# Minibinder mutations against a Patescibacteria ADP-ribose pyrophosphatase

Target, ADP-ribose pyrophosphatase from the Patescibacteria group (possibly a single domain): MIEATSIYGNKIKIPKDKFQFRTSAYGIIRHEGKILLVNTRSSGKWFFPGGEVEIGESLEDAIKREALEETGIEIKVEKFLTFKESFFYYDPLDKAWQNYGFFYICKPKSFDLSEENQVEFDEAEKPKWVEFDKLRVEDFQPPANEIFQLLF

Starting binder: MSEEERERERLKREIKALRREVRPIIFELLDDEVISETPEYREAMQAYVEAVKAYRRGGDLRAILEALRRIKEVGEELLRRR

Structure prediction before any mutation:
């Protein structure tokens, strides 16, 4: 039995054989003192644009795709920053995941935000350019709060 | 531009429009932990995820529209039952 956290914040023990590996990739996108973030629906906290890496897709291509879909922004992926491991249960799909999230420093190639390309009904909504100096660690959904600490 | 390409672009616009119509339904249902864990909602969500992946791979756009219409039907029924 492995402890996982649901999208509703519940701690649940799930048999090991129910877990699947998942890879996700996220872009840290800054421009003129602002950082591009998406809001986590269930908690109202910030996260970085990104999501699941699909079979046949590179990490860079996944970040570009997710940024465009979630925010309407085109990006250039510049360098790898870090990764984080998590065990979570995604209630709407009945999926238990051992997830490895990869975080990359990116630069925007466009700036006008749009939600029209959003294709999944997941936690991410409402993209926003947020002033970096007004953000605090506690404003972020874990593990994005740990990633934000690296940006000082 | 060929007539086939014009039809493909028309279908893409229909898919985007239908997704915008379905999103509010799915988000409202997602807020209810009990409903979001029902077999009906999980089947609909899994079908939606698969349709989106097929669309990204250049899959059959008509099959994707059909899937979204079925998701709408399920979602509206679940909302009515609340």
């Amino acid at each position: 039995m492995i402890e996982a956290t649901s999208i509703y914040g519940n701690k649940i023990k799930i048999p090991k054989d129910k877990f699947q590996f998942r890879t996700s990739a996220y872009g840290i996108i800054r421009h003129e003192g602002k950082i591009l973030l998406v809001n986590t629906r269930s908690s109202g906290k910030w996260f970085f644009p990104g999501g699941e890496v699909e079979i046949g897709e590179s990490l860079e291509d996944a970040i570009k795709r997710e940024a465009l879909e979630e925010t309407g922004i085109e990006i250039k992926v510049e360098k790898f920053l870090t990764f984080k491991e998590s065990f979570f249960y995604y209630d709407p799909l009945d999926k238990a995941w051992q997830n490895y999230g990869f975080f990359y420093i990116c630069k925007p190639k466009s700036f006008d935000l749009s939600e029209e390309n959003q294709v999944e009904f997941d936690e991410a909504e409402k993209p926003k350019w947020v002033e970096f100096d007004k953000l605090r660690v506690e404003d972020f959904q874990p593990p994005a709060n740990e990633i934000f600490q690296l940006l000082f | 531009m060929s007539e086939e390409e014009r039809e493909r672009e028309r279908l893409k616009r229909e898919i985007k429009a239908l997704r915008r119509e379905v999103r509010p339904i799915i988000f409202e249902l997602l807020d209810d932990e009990v409903i979001s864990e029902t077999p009906e909602y999980r089947e609909a969500m899994q079908a939606y995820v698969e349709a989106v992946k097929a669309y990204r791979r250049g899959g059959d756009l008509r099959a994707i529209l059909e899937a979204l219409r079925r998701i709408k039907e399920v979602g509206e029924e679940l909302l009515r039952r609340r």

All structures and mutation effects described here came from computational predictions, not from measurements.

## The target's Phe121 loop and neighboring sites

Round 1 changed binder Phe27 to Tyr, which was expected to leave affinity about the same. Both rings lay against target Arg41 and Phe121, and the hydrogen bond to Arg41 involving the backbone persisted. Tyrosine added a hydrogen bond to the Phe121 backbone, perhaps worth little more than the bond to water it replaced. The starting design remained the parent sequence, the best so far and the base for the next mutation.

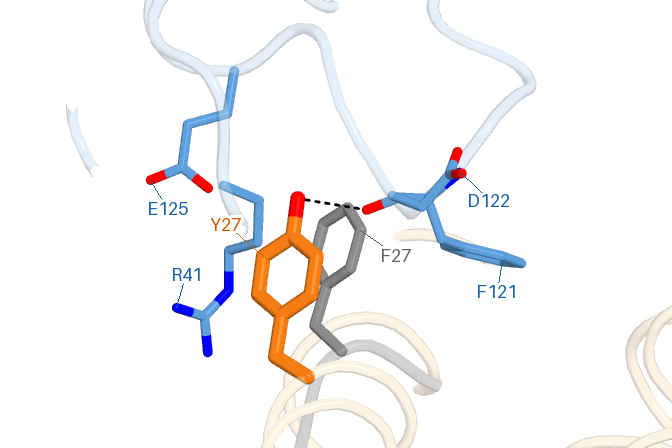
Phe27 to Tyr near target Arg41 and Phe121, with the old side chain in gray, the new one in orange and target residues in blue. In every panel, a dashed line is a polar contact in that particular model; the text counts only contacts that most of the models share.

Round 2 combined Leu30 to Met with Tyr48 to Ile, and the pair was expected to reduce affinity. Binder Leu30 had rested against target Pro92 and made a backbone hydrogen bond with target Tyr8. Binder Tyr48 had covered target Val119, Glu120 and Phe121 while hydrogen bonding to the Val119 backbone. The variant could not be placed reliably, but isoleucine has neither tyrosine's ring nor its hydroxyl, a plausible cost. Both mutations were dropped.

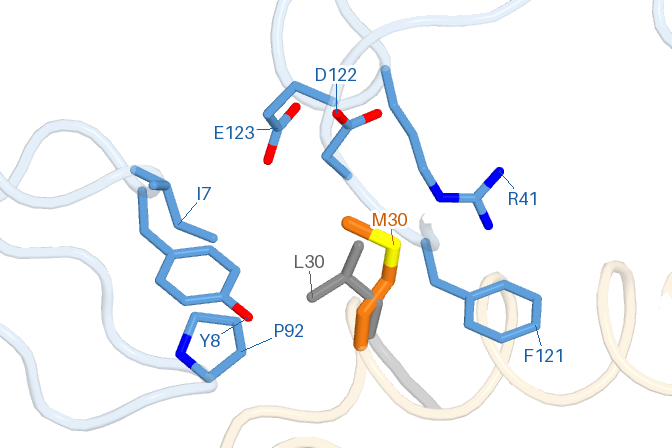
Leu30 to Met, overlaid on the earlier pose, near target Tyr8, Arg41 and Pro92.

Round 3 tested Tyr48 to Met alone, and this too was expected to reduce affinity. No dependable complex emerged, so the tyrosine stayed. Methionine is hydrophobic but cannot donate a hydrogen bond to the backbone of target Val119, suggesting that this helix 3 position needed more than a greasy side chain.

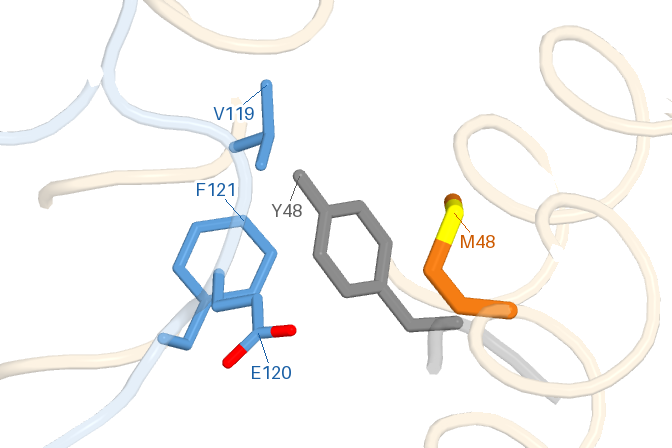
Tyr48 to Met, overlaid on the earlier pose, beside target Val119, Glu120 and Phe121.

## The patch around target Tyr8 and Asp91

In round 4, Glu33 to Gln and Arg42 to Lys were together expected to weaken affinity. Binder Glu33 had touched target Tyr8 and hydrogen bonded to target Asn10, despite sitting near the negative Asp91. Binder Arg42 had hydrogen bonded to target Tyr89 and the Asp91 backbone. Lysine keeps the charge but lacks the broad guanidinium group that can bridge such partners. With an uncertain pose and two changes, the cause stayed open, and neither was kept.

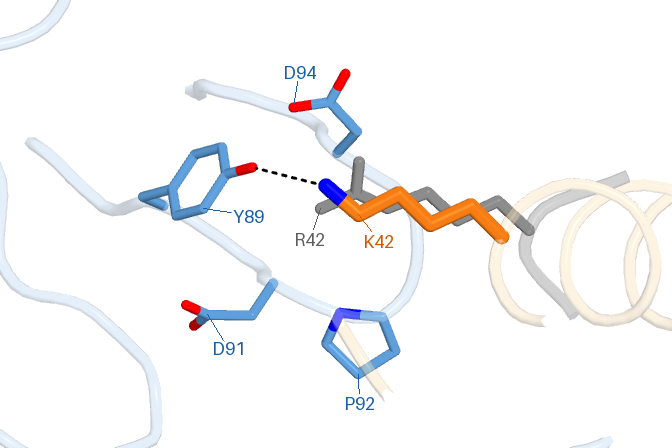
Arg42 to Lys among target Tyr89, Asp91, Pro92 and Asp94.

Round 5 paired Arg19 to Tyr with Glu33 to Tyr, for an expected reduction in affinity. Binder Arg19, on helix 1, had leaned on target Val119, while Glu33, on helix 2, had met target Tyr8 and Asn10. Rigid rings may have fitted poorly where flexible chains had been, though there was no trustworthy pose to confirm it. The parent sequence was unchanged.

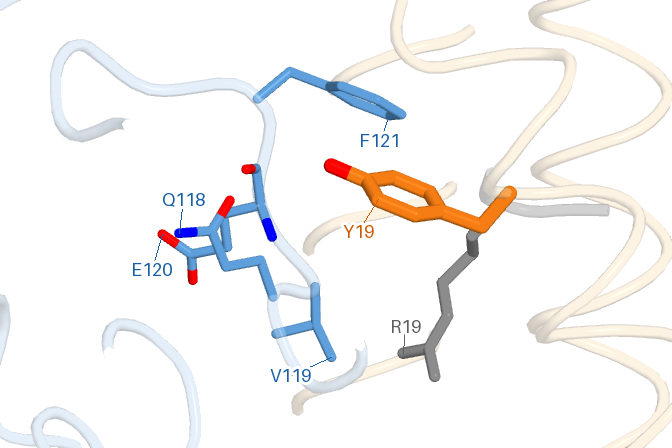
Arg19 to Tyr, superimposed on the earlier pose, near target Gln118, Val119 and Phe121.

Round 6 shortened Glu37 to Asp, which was expected to lower affinity. Binder Glu37 had touched target Asp91, putting like charges close together. Aspartate retained that charge with less reach, and it generally suits helices less well. Either might have mattered, but the variant's placement was unreliable. It was set aside.

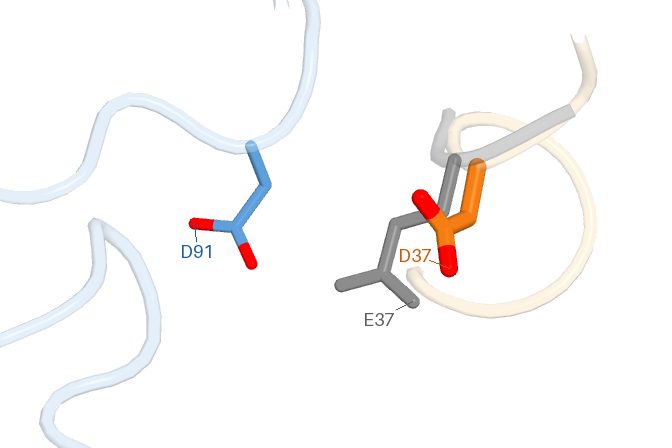
Glu37 to Asp beside target Asp91.

## Target Val119, Phe121 and the nearby glutamates

Reduced affinity was also expected in round 7, from Arg19 to Lys with Arg56 to Glu. Binder Arg56 had formed salt bridges with target Glu54, Glu69 and Glu120, although target Arg65 was close by. A glutamate would face that acidic cluster with the same charge, probably a greater disturbance than lysine beside target Val119. The mutations were not separated and gave no credible pose, and both arginines stayed.

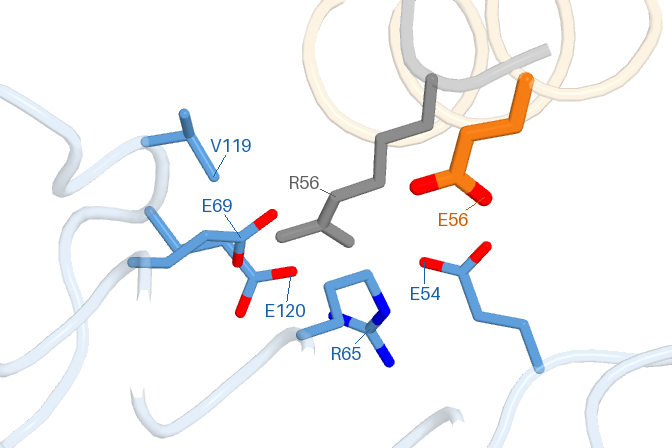
Arg56 to Glu, overlaid on the earlier pose, among target Glu54, Arg65, Glu69 and Glu120.

Round 8 changed Val22 to Gln and was expected to reduce affinity. Binder Val22 was one of the helix 1 side chains surrounding the ring of target Phe121. The mutant's position on the target was unresolved, but a longer, polar side chain would presumably suit this hydrophobic spot poorly. Valine was retained.

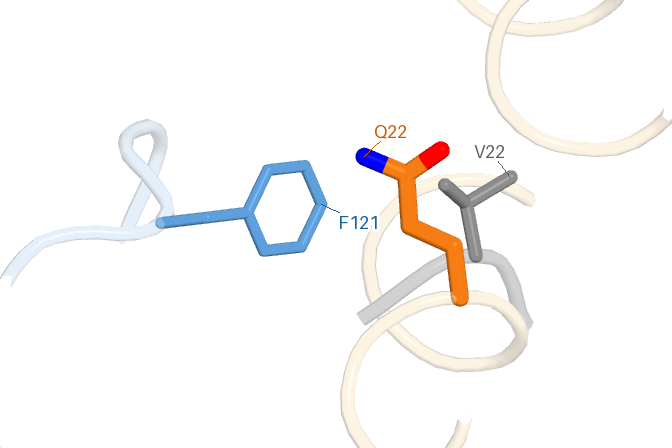
Val22 to Gln, superimposed on the earlier pose, next to target Phe121.

## The target segment from Tyr89 to Lys95

Round 9 reversed a charge with Glu37 to Lys, and affinity was expected to stay roughly level. The like-charge pairing with target Asp91 disappeared, but the lysine only grazed that residue and formed no salt bridge. Elsewhere, binder Phe27 picked up target Asp122 and binder Val52 reached target Glu120. Removing the repulsion was apparently not enough, and the mutation was not adopted.

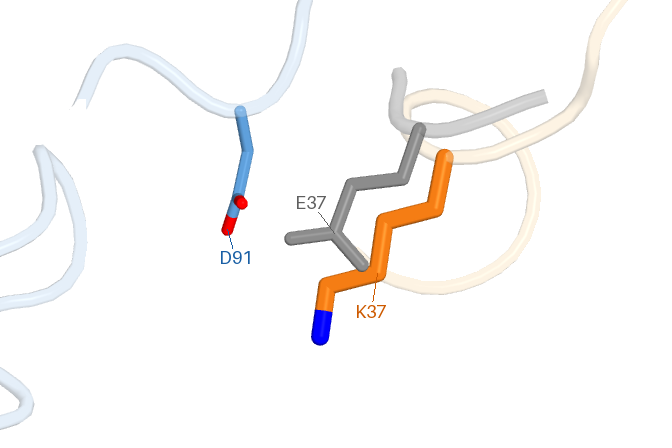
Glu37 to Lys beside target Asp91.

Round 10 introduced Tyr41 to Phe and Gln46 to Asn, which together were expected to enhance affinity. Binder Gln46 had only brushed target Leu93 and Lys95, whereas the shorter asparagine settled against Leu93 and hydrogen bonded to its backbone. Binder Phe41 made less contact with target Pro92 than the tyrosine had, and binder Arg23 gained a salt bridge with target Glu115. The new backbone bond was a plausible source of the gain, but neither mutation was tested alone. The double mutant became the parent sequence.

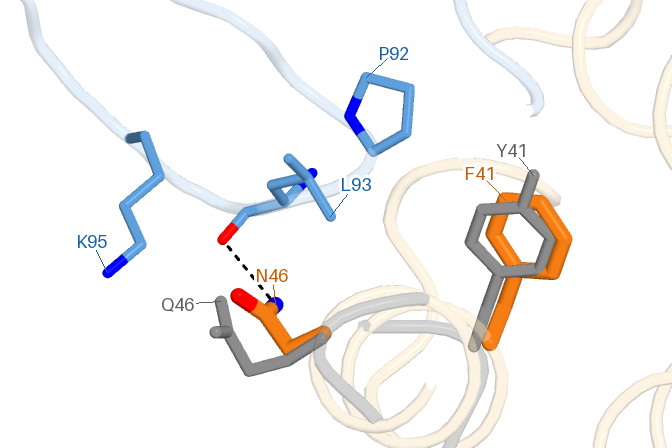
Gln46 to Asn and Tyr41 to Phe near target Pro92, Leu93 and Lys95.

In round 11, Arg42 to Phe was expected to reduce affinity sharply. The model could not settle on a complex. Phenylalanine cannot make the hydrogen bonds that binder Arg42 had offered to target Tyr89 and the Asp91 backbone, and it has no charge to complement target Asp94. This single mutation pointed to Arg42 as a polar anchor, and the arginine stayed.

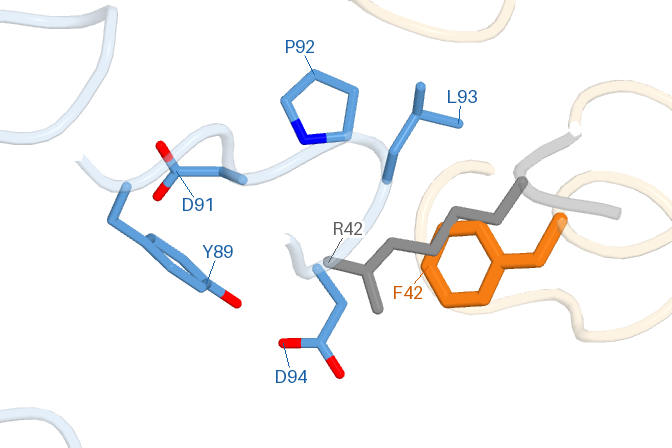
Arg42 to Phe among target Tyr89, Asp91, Pro92 and Asp94.

Round 12 combined Glu33 to Tyr with Ser36 to Gly, and a large drop in affinity was expected. The mutations removed the binder side chains that had hydrogen bonded to target Asn10 and Tyr8, respectively, and glycine may also have loosened helix 2. No reliable pose was available to apportion the loss, so both were discarded without a clear culprit.

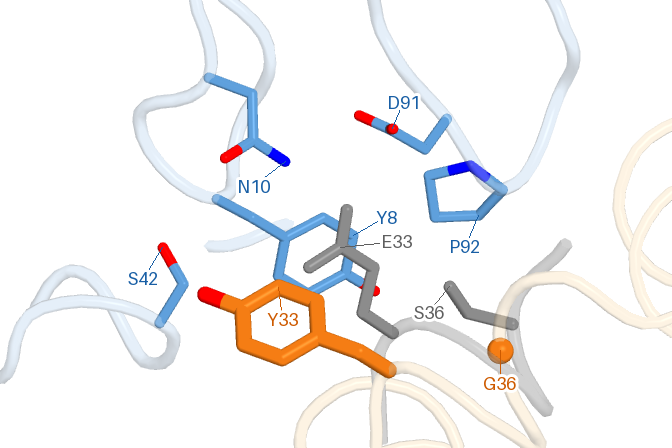
Glu33 to Tyr and Ser36 to Gly, overlaid on the earlier pose, near target Tyr8, Asn10 and Asp91.

Round 13 changed Glu37 to Arg, which was expected to enhance affinity. The like-charge pairing with target Asp91 gave way to a salt bridge, although binder Ile71 lost contact with target Phe121. Lysine, tried in the earlier parent sequence, had carried the same charge without forming this bridge, so arginine's reach and geometry probably mattered. Arg37 was carried forward.

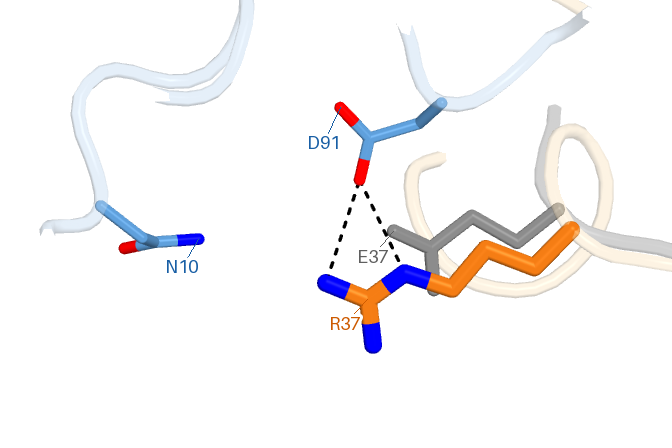
Glu37 to Arg near target Asn10 and Asp91.

## The target's Gln118 to Phe121 and Tyr89 to Leu93 surfaces

Round 14 brought Arg19 to Met and Asn46 to His, a pair expected to reduce affinity greatly. In the parent sequence, binder Arg19 hydrogen bonded to the backbone of target Gln118 and lay along Val119 and Phe121, while binder Asn46 held the backbone of target Leu93. Methionine could not supply the first bond, and histidine may have been the wrong shape for the second. The pose was too uncertain to check this, and neither mutation was kept.

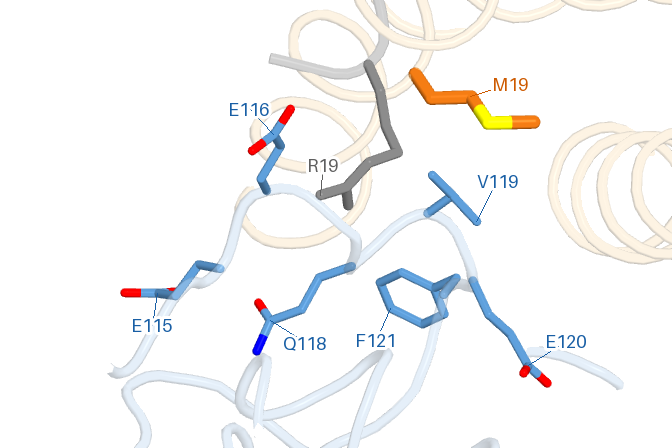
Arg19 to Met near target Gln118, Val119 and Phe121.

In round 15, Val34 to Glu with Arg37 to Tyr was expected to enhance affinity. Binder Tyr37 traded the salt bridge for a hydrogen bond to target Asp91 and laid its ring against Tyr89 and Asp91. Binder Ser36 also gained contact with target Tyr8 and Asp91. Position 34 had no consistent contact with the target before or after, so the tyrosine was the likelier contributor, though an indirect effect of Glu34 remained possible. Both entered the parent sequence.

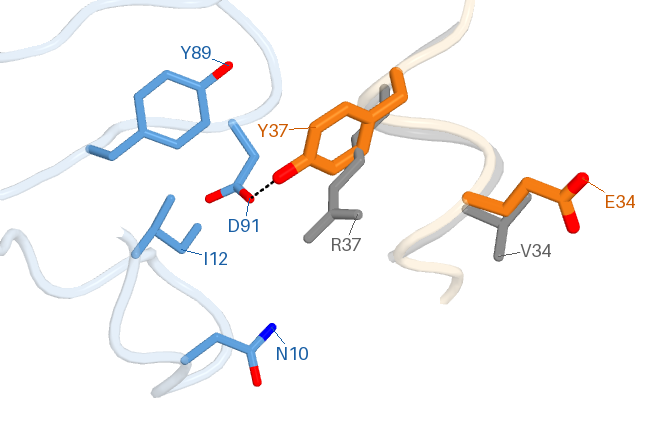
Arg37 to Tyr and Val34 to Glu near target Asn10, Tyr89 and Asp91.

Round 16 made Tyr37 to Arg and Met45 to Phe, with affinity expected to fall steeply. Binder Arg37 restored the salt bridge with target Asp91 but gave up the contact with Tyr89. Binder Phe45 pressed against target Tyr90, Pro92 and Leu93, where methionine had only skimmed the surface. Meanwhile, binder Asn46 lost its bond to the target Leu93 backbone, binder Val22 left target Phe121, and binder Ser36 left target Asp91. The bulkier Phe45 may have wedged the surfaces apart, but its effect was not isolated. Both mutations were dropped.

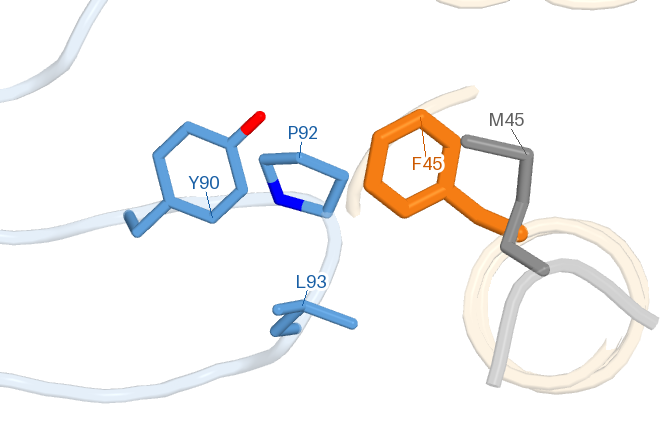
Met45 to Phe near target Tyr90, Pro92 and Leu93, with the old binder overlaid on the new pose.

Round 17 tried Phe27 to Tyr with Asp32 to Thr, and no real change in affinity was expected. Binder Tyr27 kept the same contacts with target Arg41 and Phe121, and binder loop residue 32 stayed at the fringe of target Tyr8. With little altered at the interface, the parent sequence stood.

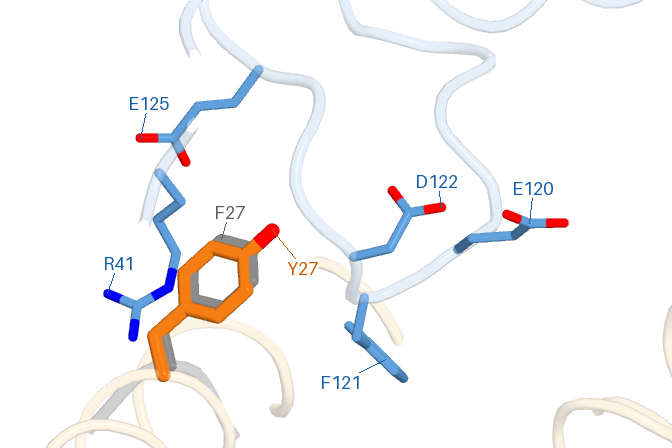
Phe27 to Tyr near target Arg41, Phe121 and Asp122.

## The whole interface

The best design came from round 15 and carried Val34 to Glu, Glu37 to Tyr, Tyr41 to Phe and Gln46 to Asn. Its interface was modelled with confidence, and it was expected to enhance affinity greatly over the start.

Final binder: MSEEERERERLKREIKALRREVRPIIFELLDDEEISYTPEFREAMNAYVEAVKAYRRGGDLRAILEALRRIKEVGEELLRRR

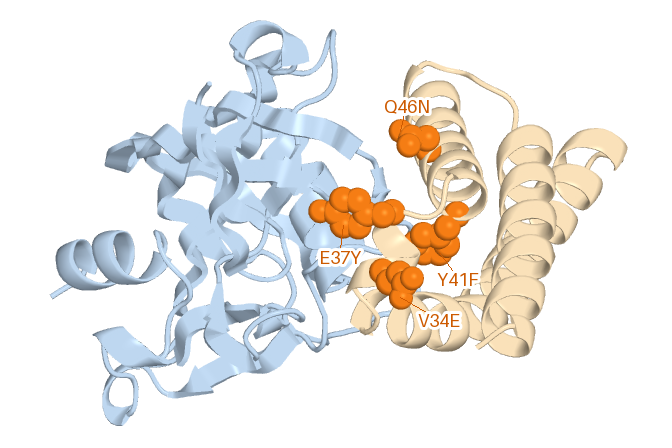
The final complex, with the target in pale blue, the binder in pale orange and side chains that differ from the start as orange spheres.

The predictions favored a nonpolar cradle around target Phe121, supplied by binder Val22, Ile26, Phe27, Leu68 and Ile71, with Phe or Tyr about equal at position 27. Alongside it, binder Arg19 and Tyr48 combined surface contact with hydrogen bonds to the backbone of target Gln118 and Val119. Charges were complementary where binder Arg56 and Lys53 faced the target's glutamates and binder Asp31 faced target Arg41.

Along target Tyr89 to Asp94, the predictions favored side chains that could both fit and hydrogen bond: Arg at binder position 42, Asn at 46 and Tyr at 37, the last two supported by paired mutations. Arg at 37 was also preferred to the original Glu. Binder Glu33 and Ser36 supplied the hydrogen bonds to target Asn10 and Tyr8.

The predictions argued against an acid at position 37, a polar Gln at 22, and purely hydrophobic replacements for Arg42 or Tyr48. Less certainly, because they came in pairs, they also disfavored an acid at 56, a bulky ring at 45 and replacements for Arg19 or Glu33.